Side-chain replacements in a minibinder against a Paenibacillus terrae PLAT domain-containing protein

Target sequence: MCFNMSHNYYATIYTSNVNNAGTDDDVYIQLIGTQGTEGDWYLDYDTNNDFEQGYIDTYILEAQKYIGPIKEILLYVKPTNKKSPDWRVDFIDIFTIYNGELSSQRFNVNTWIKSSDDNENYYLIDQYSTKSNNKTKVSSTTKVNKYGHGYKR

Starting binder, 66 residues: GLTDEDLELAGKSFFSKELKKEHFILAVMELEYPDGEERVNFLTIDEDGHAHLMVYSPDDENFELL

Here is the predicted structure of the unmutated complex.
């Protein structure tokens, strides 16, 4: 019997600080890494204050496995109401901790993510900078407790 | 800038006054924000399993969301 090992990525999404940049649509993300593709994730916390103008929101992207550094992000929205359909994003940071080291990749979006009733508009984001040598420190141990993050065995 | 004292907070826990929850600090890093300013950031997981990116406010002696 094999145990399935999951691996967490973290996405921090920077909604632009311009008029009407926020959205009430459902937001989805897929990660395309050097060693596989994971997702799609629906990005929602129950508090529902997400993706307002100028907000910076962070999410856990639980993957089935480590898929390497991320090459591309697929980003899209699905309409849920009629008042705030389009969303403008500055950039997305993707973080992961692998072998005790943090990697940080910044994907430049800098565009409107359009919502459509007839078709989903998928945005493939492939321009990024790697911040792996950014002055960083990770926890010396990774723990999962009842809160859904890893724990030391 | 990112100090040795900041770096040593990785692996520590704290209670967030703003969110009223316990947080575990997974990582500490310096990030550039859309306004061009660099800030020291703490990637945290709260007691409900939600992730956050937070900064430390010396004046309020607490961690805050941006």
């Amino acid at each position: 019997m094999c145990f399935n090992m999951s691996h967490n990525y973290y996405a921090t999404i920077y909604t632009s600080n311009v008029n009407n940049a926020g959205t009430d649509d459902d937001v989805y993300i897929q990660l395309i890494g050097t060693q596989g593709t994971e997702g799609d994730w629906y990005l929602d916390y129950d508090t529902n204050n997400d993706f307002e103008q100028g907000y910076i929101d962070t999410y856990i992207l639980e993957a089935q496995k480590y898929i390497g550094p991320i090459k591309e992000i697929l980003l899209y929205v699905k309409p849920t109401n009629k008042k705030s359909p389009d969303w403008r994003v500055d950039f997305i940071d993707i973080f992961t901790i692998y072998n005790g080291e943090l990697s940080s990749q910044r994907f430049n979006v800098n565009t409107w993510i359009k919502s459509s009733d007839d078709n989903e508009n998928y945005y493939l984001i492939d321009q990024y900078s790697t911040k792996s040598n950014n002055k960083t420190k990770v926890s010396s141990t990774t723990k999962v407790n009842k809160y859904g993050h890893g724990y030391k065995r | 800038g990112l100090t040795d004292e900041d770096l040593e907070l990785a692996g520590k826990s704290f209670f967030s006054k703003e969110l009223k929850k316990e947080h575990f600090i997974l990582a500490v890093m310096e990030l550039e924000y859309p306004d061009g300013e660099e800030r020291v950031n703490f990637l945290t997981i709260d007691e409900d399993g939600h992730a956050h990116l937070m900064v430390y406010s010396p004046d309020d002696e607490n961690f805050e969301l941006l």

The site lay mainly on the target's β-strands and included Tyr10, Thr12, Tyr14, Ile56, Thr58, Ile60, Phe91, Phe95, Leu102 and Arg106, along with Tyr45 in a loop. The binder faced it chiefly with its second, third and fourth strands. All structures and effects reported here are predictions from a structural model and remain untested by experiment. Each variant was made from, and compared with, the best design up to that point, called the parent. Replaced residues always belong to the binder.

Replacing His50 with Gln was predicted to be neutral. Both side chains, on the fourth strand, lay against target Tyr45, suggesting that a flat amide could stand in for the imidazole beside this ring. His50 was retained.

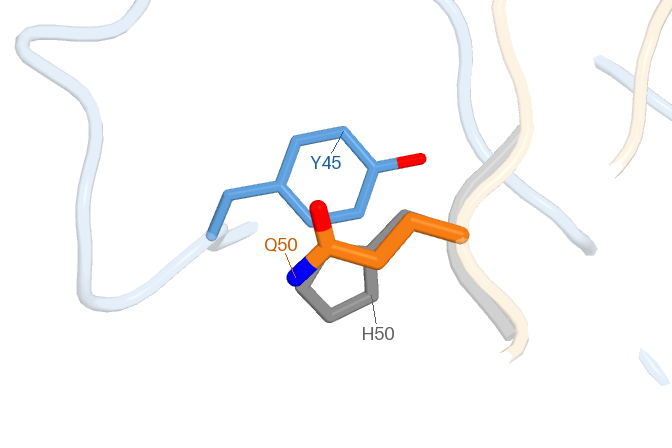
His50 to Gln beside target Tyr45, with the old side chain in gray, the new one in orange and target residues in blue. Dashes in these pictures mark polar contacts in a single prediction; a bond that most other predictions lack is treated as absent in the text.

Ile25 to Thr, on the second strand, together with Glu61 to Pro, in a loop, was predicted to be beneficial. Neither position held a steady contact with the target before or after, although binder Leu53 gained a backbone hydrogen bond to target Thr58. The effect was presumably indirect, and this comparison could not assign it to either replacement. The variant became the parent.

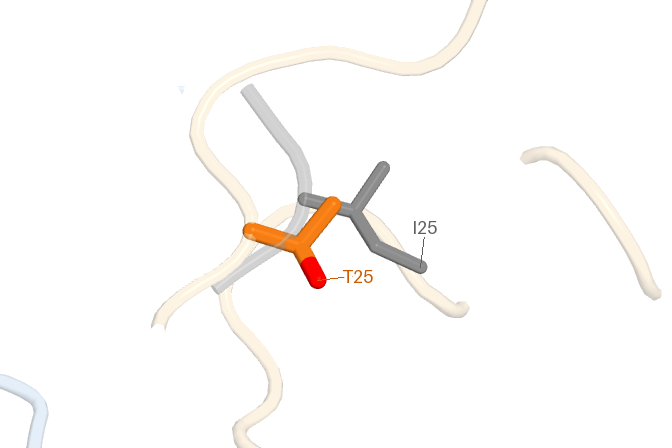
Ile25 to Thr, with no target residue near enough to be drawn.

In the new parent, His50 to Gln again had a neutral predicted effect. The binder shifted on the target, but Gln kept the contact with target Tyr45. The replacement was not adopted.

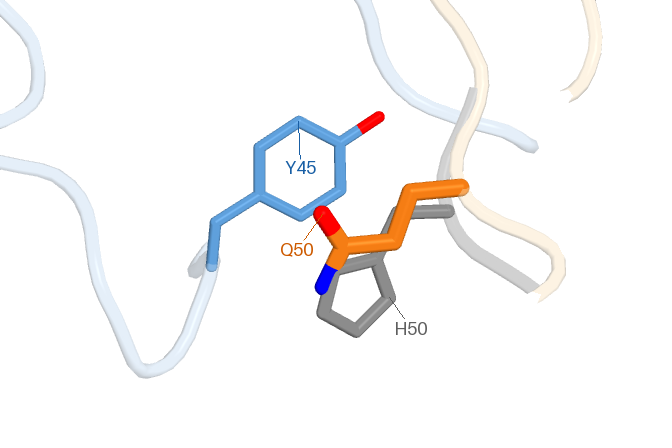
His50 to Gln next to target Tyr45.

Glu38 to Ala, on the third strand, with Ala51 to Glu, on the fourth, was predicted to be strongly deleterious. The variant could not be placed on the target with confidence. In the parent, Glu38 only grazed target Asn134, whereas Ala51 nestled against target Tyr10 and Ile60 and made a backbone hydrogen bond to target Tyr45. A carboxylate would probably fit poorly in that largely nonpolar spot, though the two replacements were not separated. Both were discarded.

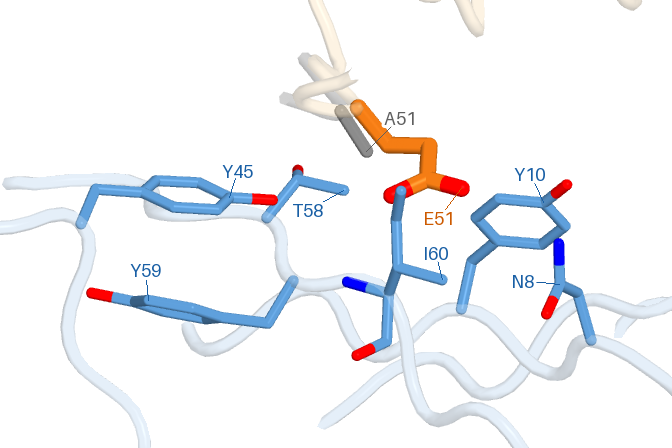
Ala51 to Glu, laid onto the parent's pose, with target Asn8, Tyr10, Tyr45, Thr58, Tyr59 and Ile60.

Ala51 to Leu alone was also predicted to be strongly deleterious, and it left no reliable binding mode. Since Leu is nonpolar, this pointed to size as a constraint beside target Tyr10 and Ile60. Ala51 stayed.

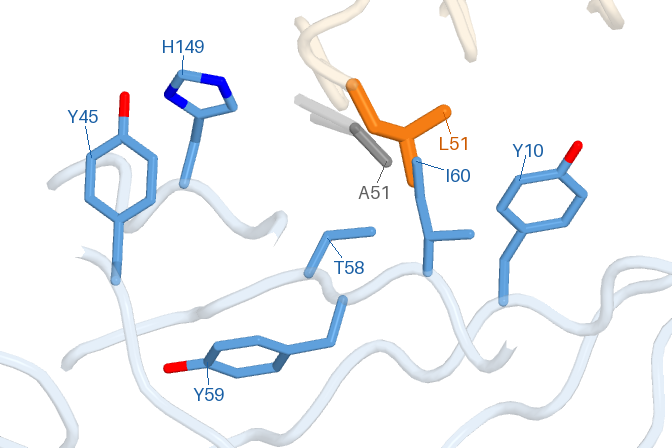
Ala51 to Leu among target Tyr10, Tyr45, Thr58, Tyr59, Ile60 and His149.

For Ala51 to Ile, the prediction was once more strongly deleterious. Ile preserved the contacts of Ala and also reached target Thr58. However, binder Leu26 lost target Tyr10, binder Ile45 lost target Ile60, and the hydrogen bond from binder Leu53 to target Thr58 disappeared. The extra bulk seemed to hold the neighboring residues away from the surface, and the variant was dropped.

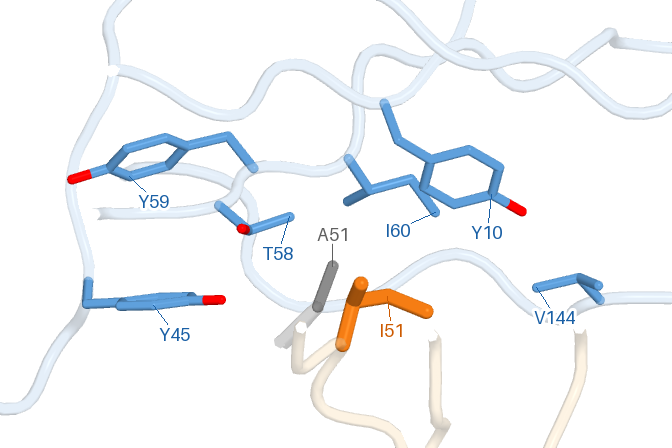
Ala51 to Ile among target Tyr10, Tyr45, Thr58, Tyr59, Ile60 and Val144.

Returning Thr25 to Ile was predicted to be beneficial. Neither residue touched the target steadily, so the contacts did not explain the gain. This variant became the parent, carrying Pro61 as its only difference from the start, which implied that the earlier improvement had come from the proline.

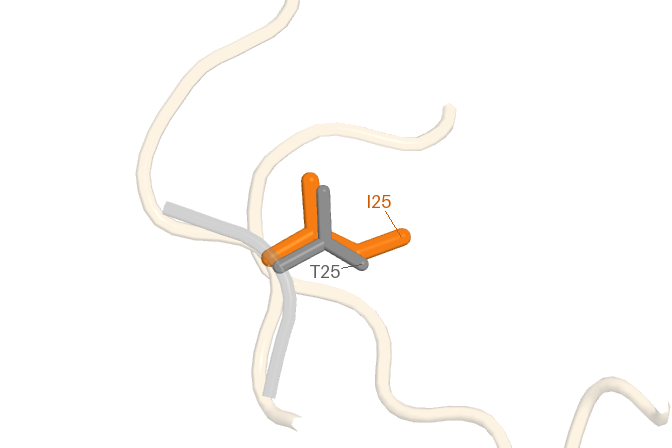
Thr25 to Ile, with no target residue within drawing range.

Ala51 to His had a strongly deleterious predicted effect and was rejected. No dependable pose emerged. Like the other larger side chains tried here, the ring probably exceeded the room that Ala occupied against target Tyr10 and Ile60.

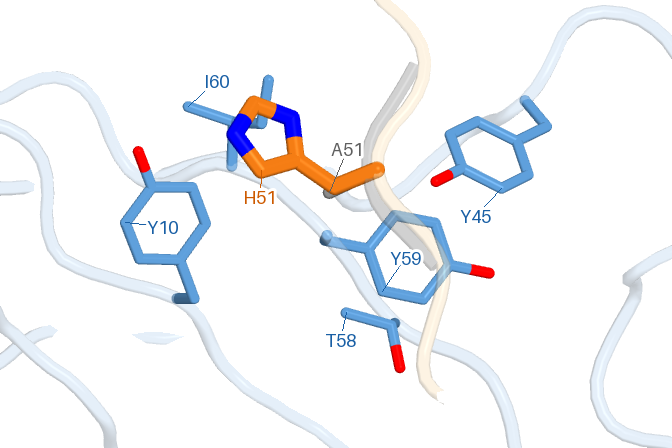
Ala51 to His, laid onto the parent's pose, with target Tyr10, Tyr45, Thr58, Tyr59 and Ile60.

Leu2 to Ile, in the N-terminal loop, was predicted to be neutral. Leu had no lasting partner, while Ile met target Lys135, and binder Met29 gained a contact with target Thr136. These additions outside the main site apparently counted for little, and the parent was kept.

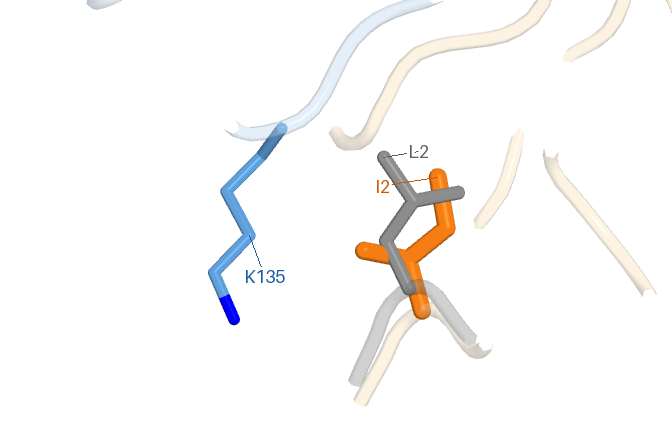
Leu2 to Ile near target Lys135, with the parent laid onto the variant's pose.

Combining Leu31 to Phe, on the second strand, with Ile45 to Thr, on the third, was predicted to be deleterious. Phe kept the contact of Leu with target Phe95 and extended to target Asp93, Arg106 and Lys131, but Thr only brushed target Ile60, against which Ile had rested. Binder Leu43 lost target Phe95, while binder Met29 and Ala51 gained target Thr136 and Thr58, respectively. Either poorer nonpolar cover of Ile60 or crowding around Phe95 could have been responsible. Neither replacement was kept.

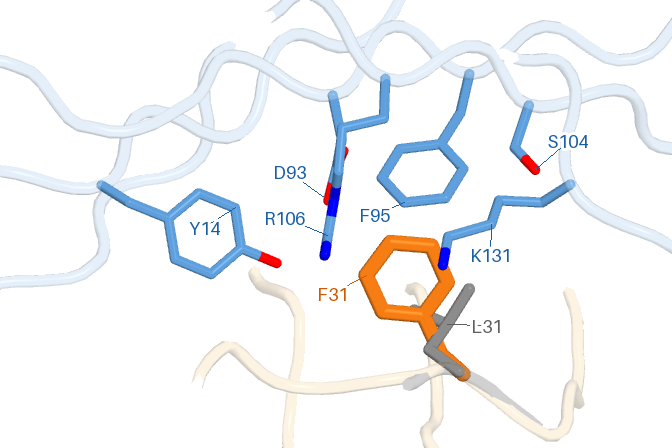
Leu31 to Phe with target Tyr14, Asp93, Phe95, Ser104, Arg106 and Lys131, with the parent laid onto the variant's pose.

Leu2 to Ile paired with Ser13 to Phe, on the first strand, was predicted to be neutral. Ile2 again met target Lys135, and binder Met29 again reached target Thr136. Phe13 found target Tyr147, where Ser had no regular partner, but this peripheral aromatic contact brought no evident advantage. The parent was unchanged.

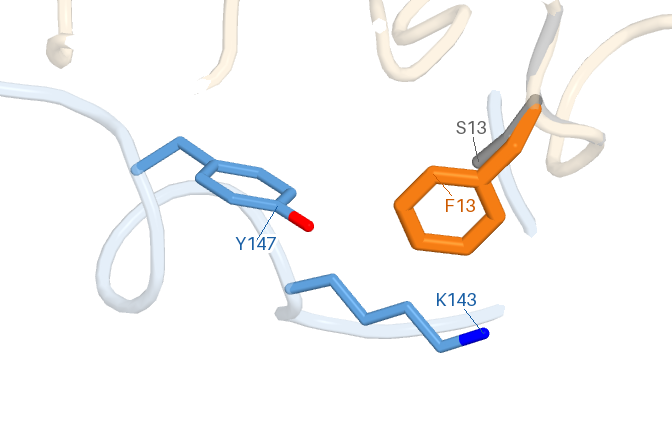
Ser13 to Phe near target Lys143 and Tyr147, with the parent laid onto the variant's pose.

The prediction for Ser13 to Phe with His50 to Gln was likewise neutral, and the pair was set aside. Gln50 kept target Tyr45, while Phe13 now lay against target Tyr151. Its change of partner suggested that it had no well-defined pocket in the target's C-terminal region.

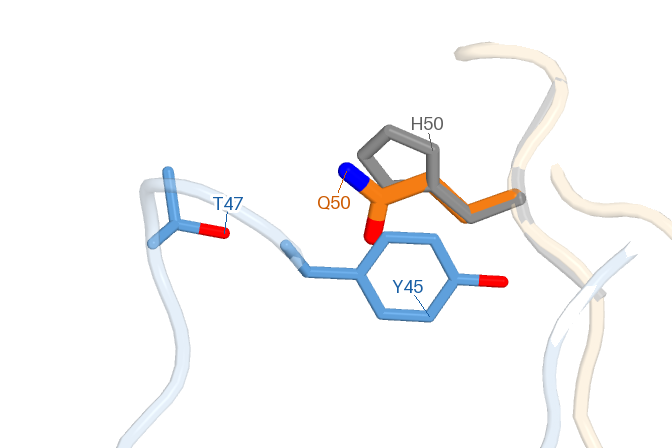
His50 to Gln near target Tyr45 and Thr47, with the parent laid onto the variant's pose.

Ala27 to Asn, on the second strand, with Leu43 to Phe, on the third, was predicted to be strongly deleterious. The binder could no longer be positioned reliably. Ala27 had contacted target Leu102, and Leu43 had bridged target Tyr10 and Phe95. A polar amide or a bulky ring might each have disrupted this nonpolar patch, and both replacements were discarded.

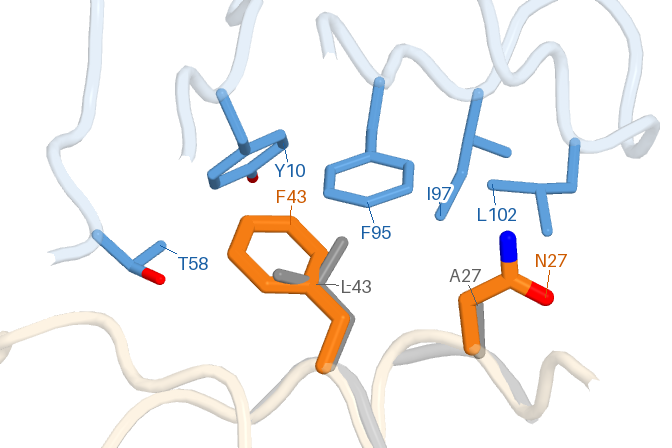
Leu43 to Phe and Ala27 to Asn, laid onto the parent's pose, with target Tyr10, Thr58, Phe95, Ile97 and Leu102.

A strongly deleterious effect was also predicted for Ala27 to Lys with Pro34 to Val, which left the complex uncertain and was not carried forward. Lys put a long, charged side chain where Ala had met target Leu102. Val removed the rigid loop residue that had rested on target Tyr14 and Phe91. Either could have accounted for the result.

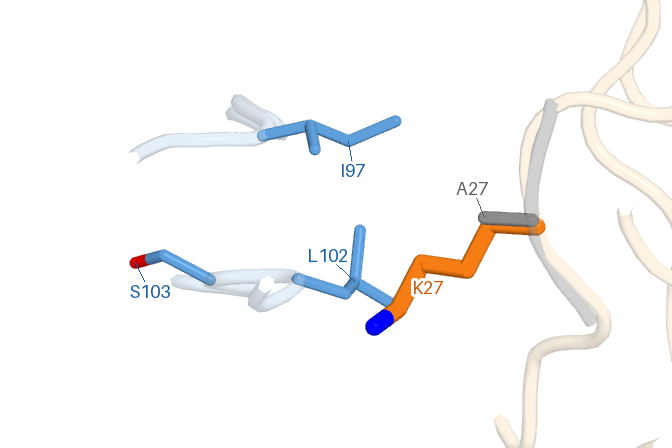
Ala27 to Lys, laid onto the parent's pose, with target Ile97, Leu102 and Ser103.

Leu43 to Ile was predicted to be strongly deleterious. Ile kept target Phe95 but lost target Tyr10, and the binder moved, with its Leu53 leaving target Phe95 and its Leu26 gaining target Ile97. Because the two side chains are isomers, shape was the likely cause: branching nearer the backbone may have prevented Ile from spanning both rings. Leu43 was retained.

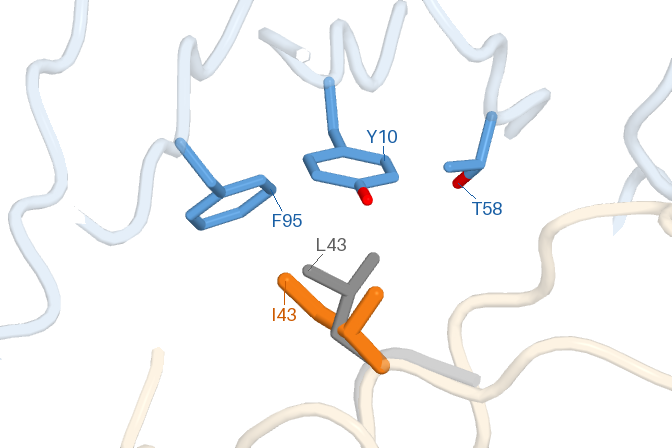
Leu43 to Ile with target Tyr10, Thr58 and Phe95.

Tyr33 to Trp, on the second strand, was predicted to be neutral. Trp kept target Ile56 but gave up target Tyr14, while binder Ala51 gained target Thr58. The larger ring appeared to be tolerated without offering a net gain, so Tyr33 remained.

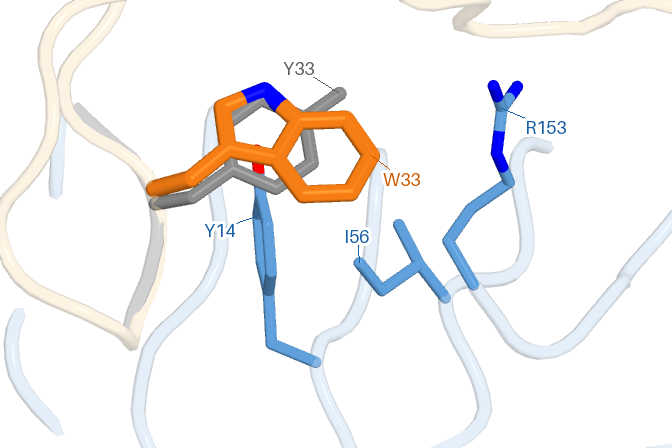
Tyr33 to Trp with target Tyr14, Ile56 and Arg153.

The best design overall was the one obtained by restoring Ile25: GLTDEDLELAGKSFFSKELKKEHFILAVMELEYPDGEERVNFLTIDEDGHAHLMVYSPDDPNFELL

It differed from the start only by Glu61 to Pro, yet was predicted to be far better, with a confidently modelled interface. Pro61 had no steady target contact. It may have stiffened the loop after the fourth strand or removed an unfavorable charge, but the contacts did not settle this.

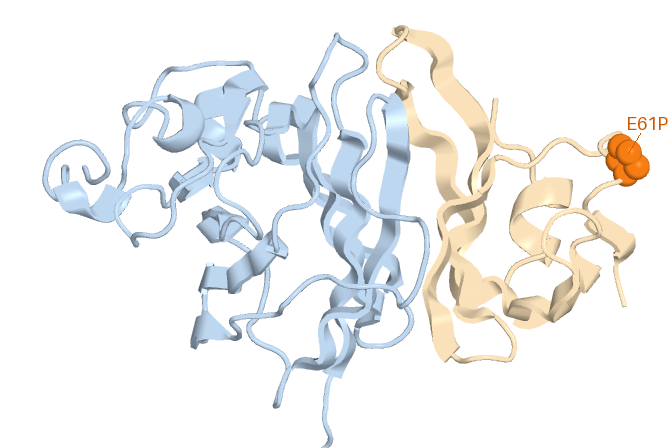
The final complex, with the target in pale blue, the binder in pale orange and the side chain that differs from the start, Pro61, as orange spheres.

The predictions favored a close, mostly nonpolar fit to the target's strands. The clearest needs were a small side chain at binder position 51, against target Tyr10 and Ile60, and Leu at position 43, spanning target Tyr10 and Phe95. Away from the interface, Pro was preferred over Glu at 61 and Ile over Thr at 25. Paired replacements gave weaker support for keeping binder Ala27 against target Leu102, Leu31 against Phe95, Pro34 against Tyr14 and Phe91, and Ile45 against Ile60. Binder Leu26, Met29 and Leu53 completed the nonpolar face, and binder Glu32, Ala51 and Leu53 made backbone hydrogen bonds with target Arg106, Tyr45 and Thr58, respectively. Position 50 accepted His or Gln, and position 33 Tyr or Trp. The predictions argued against added bulk at 51, β-branching at 43 and, less certainly, larger polar residues at 27, and they gave no reward for extra contacts with the target's C-terminal region.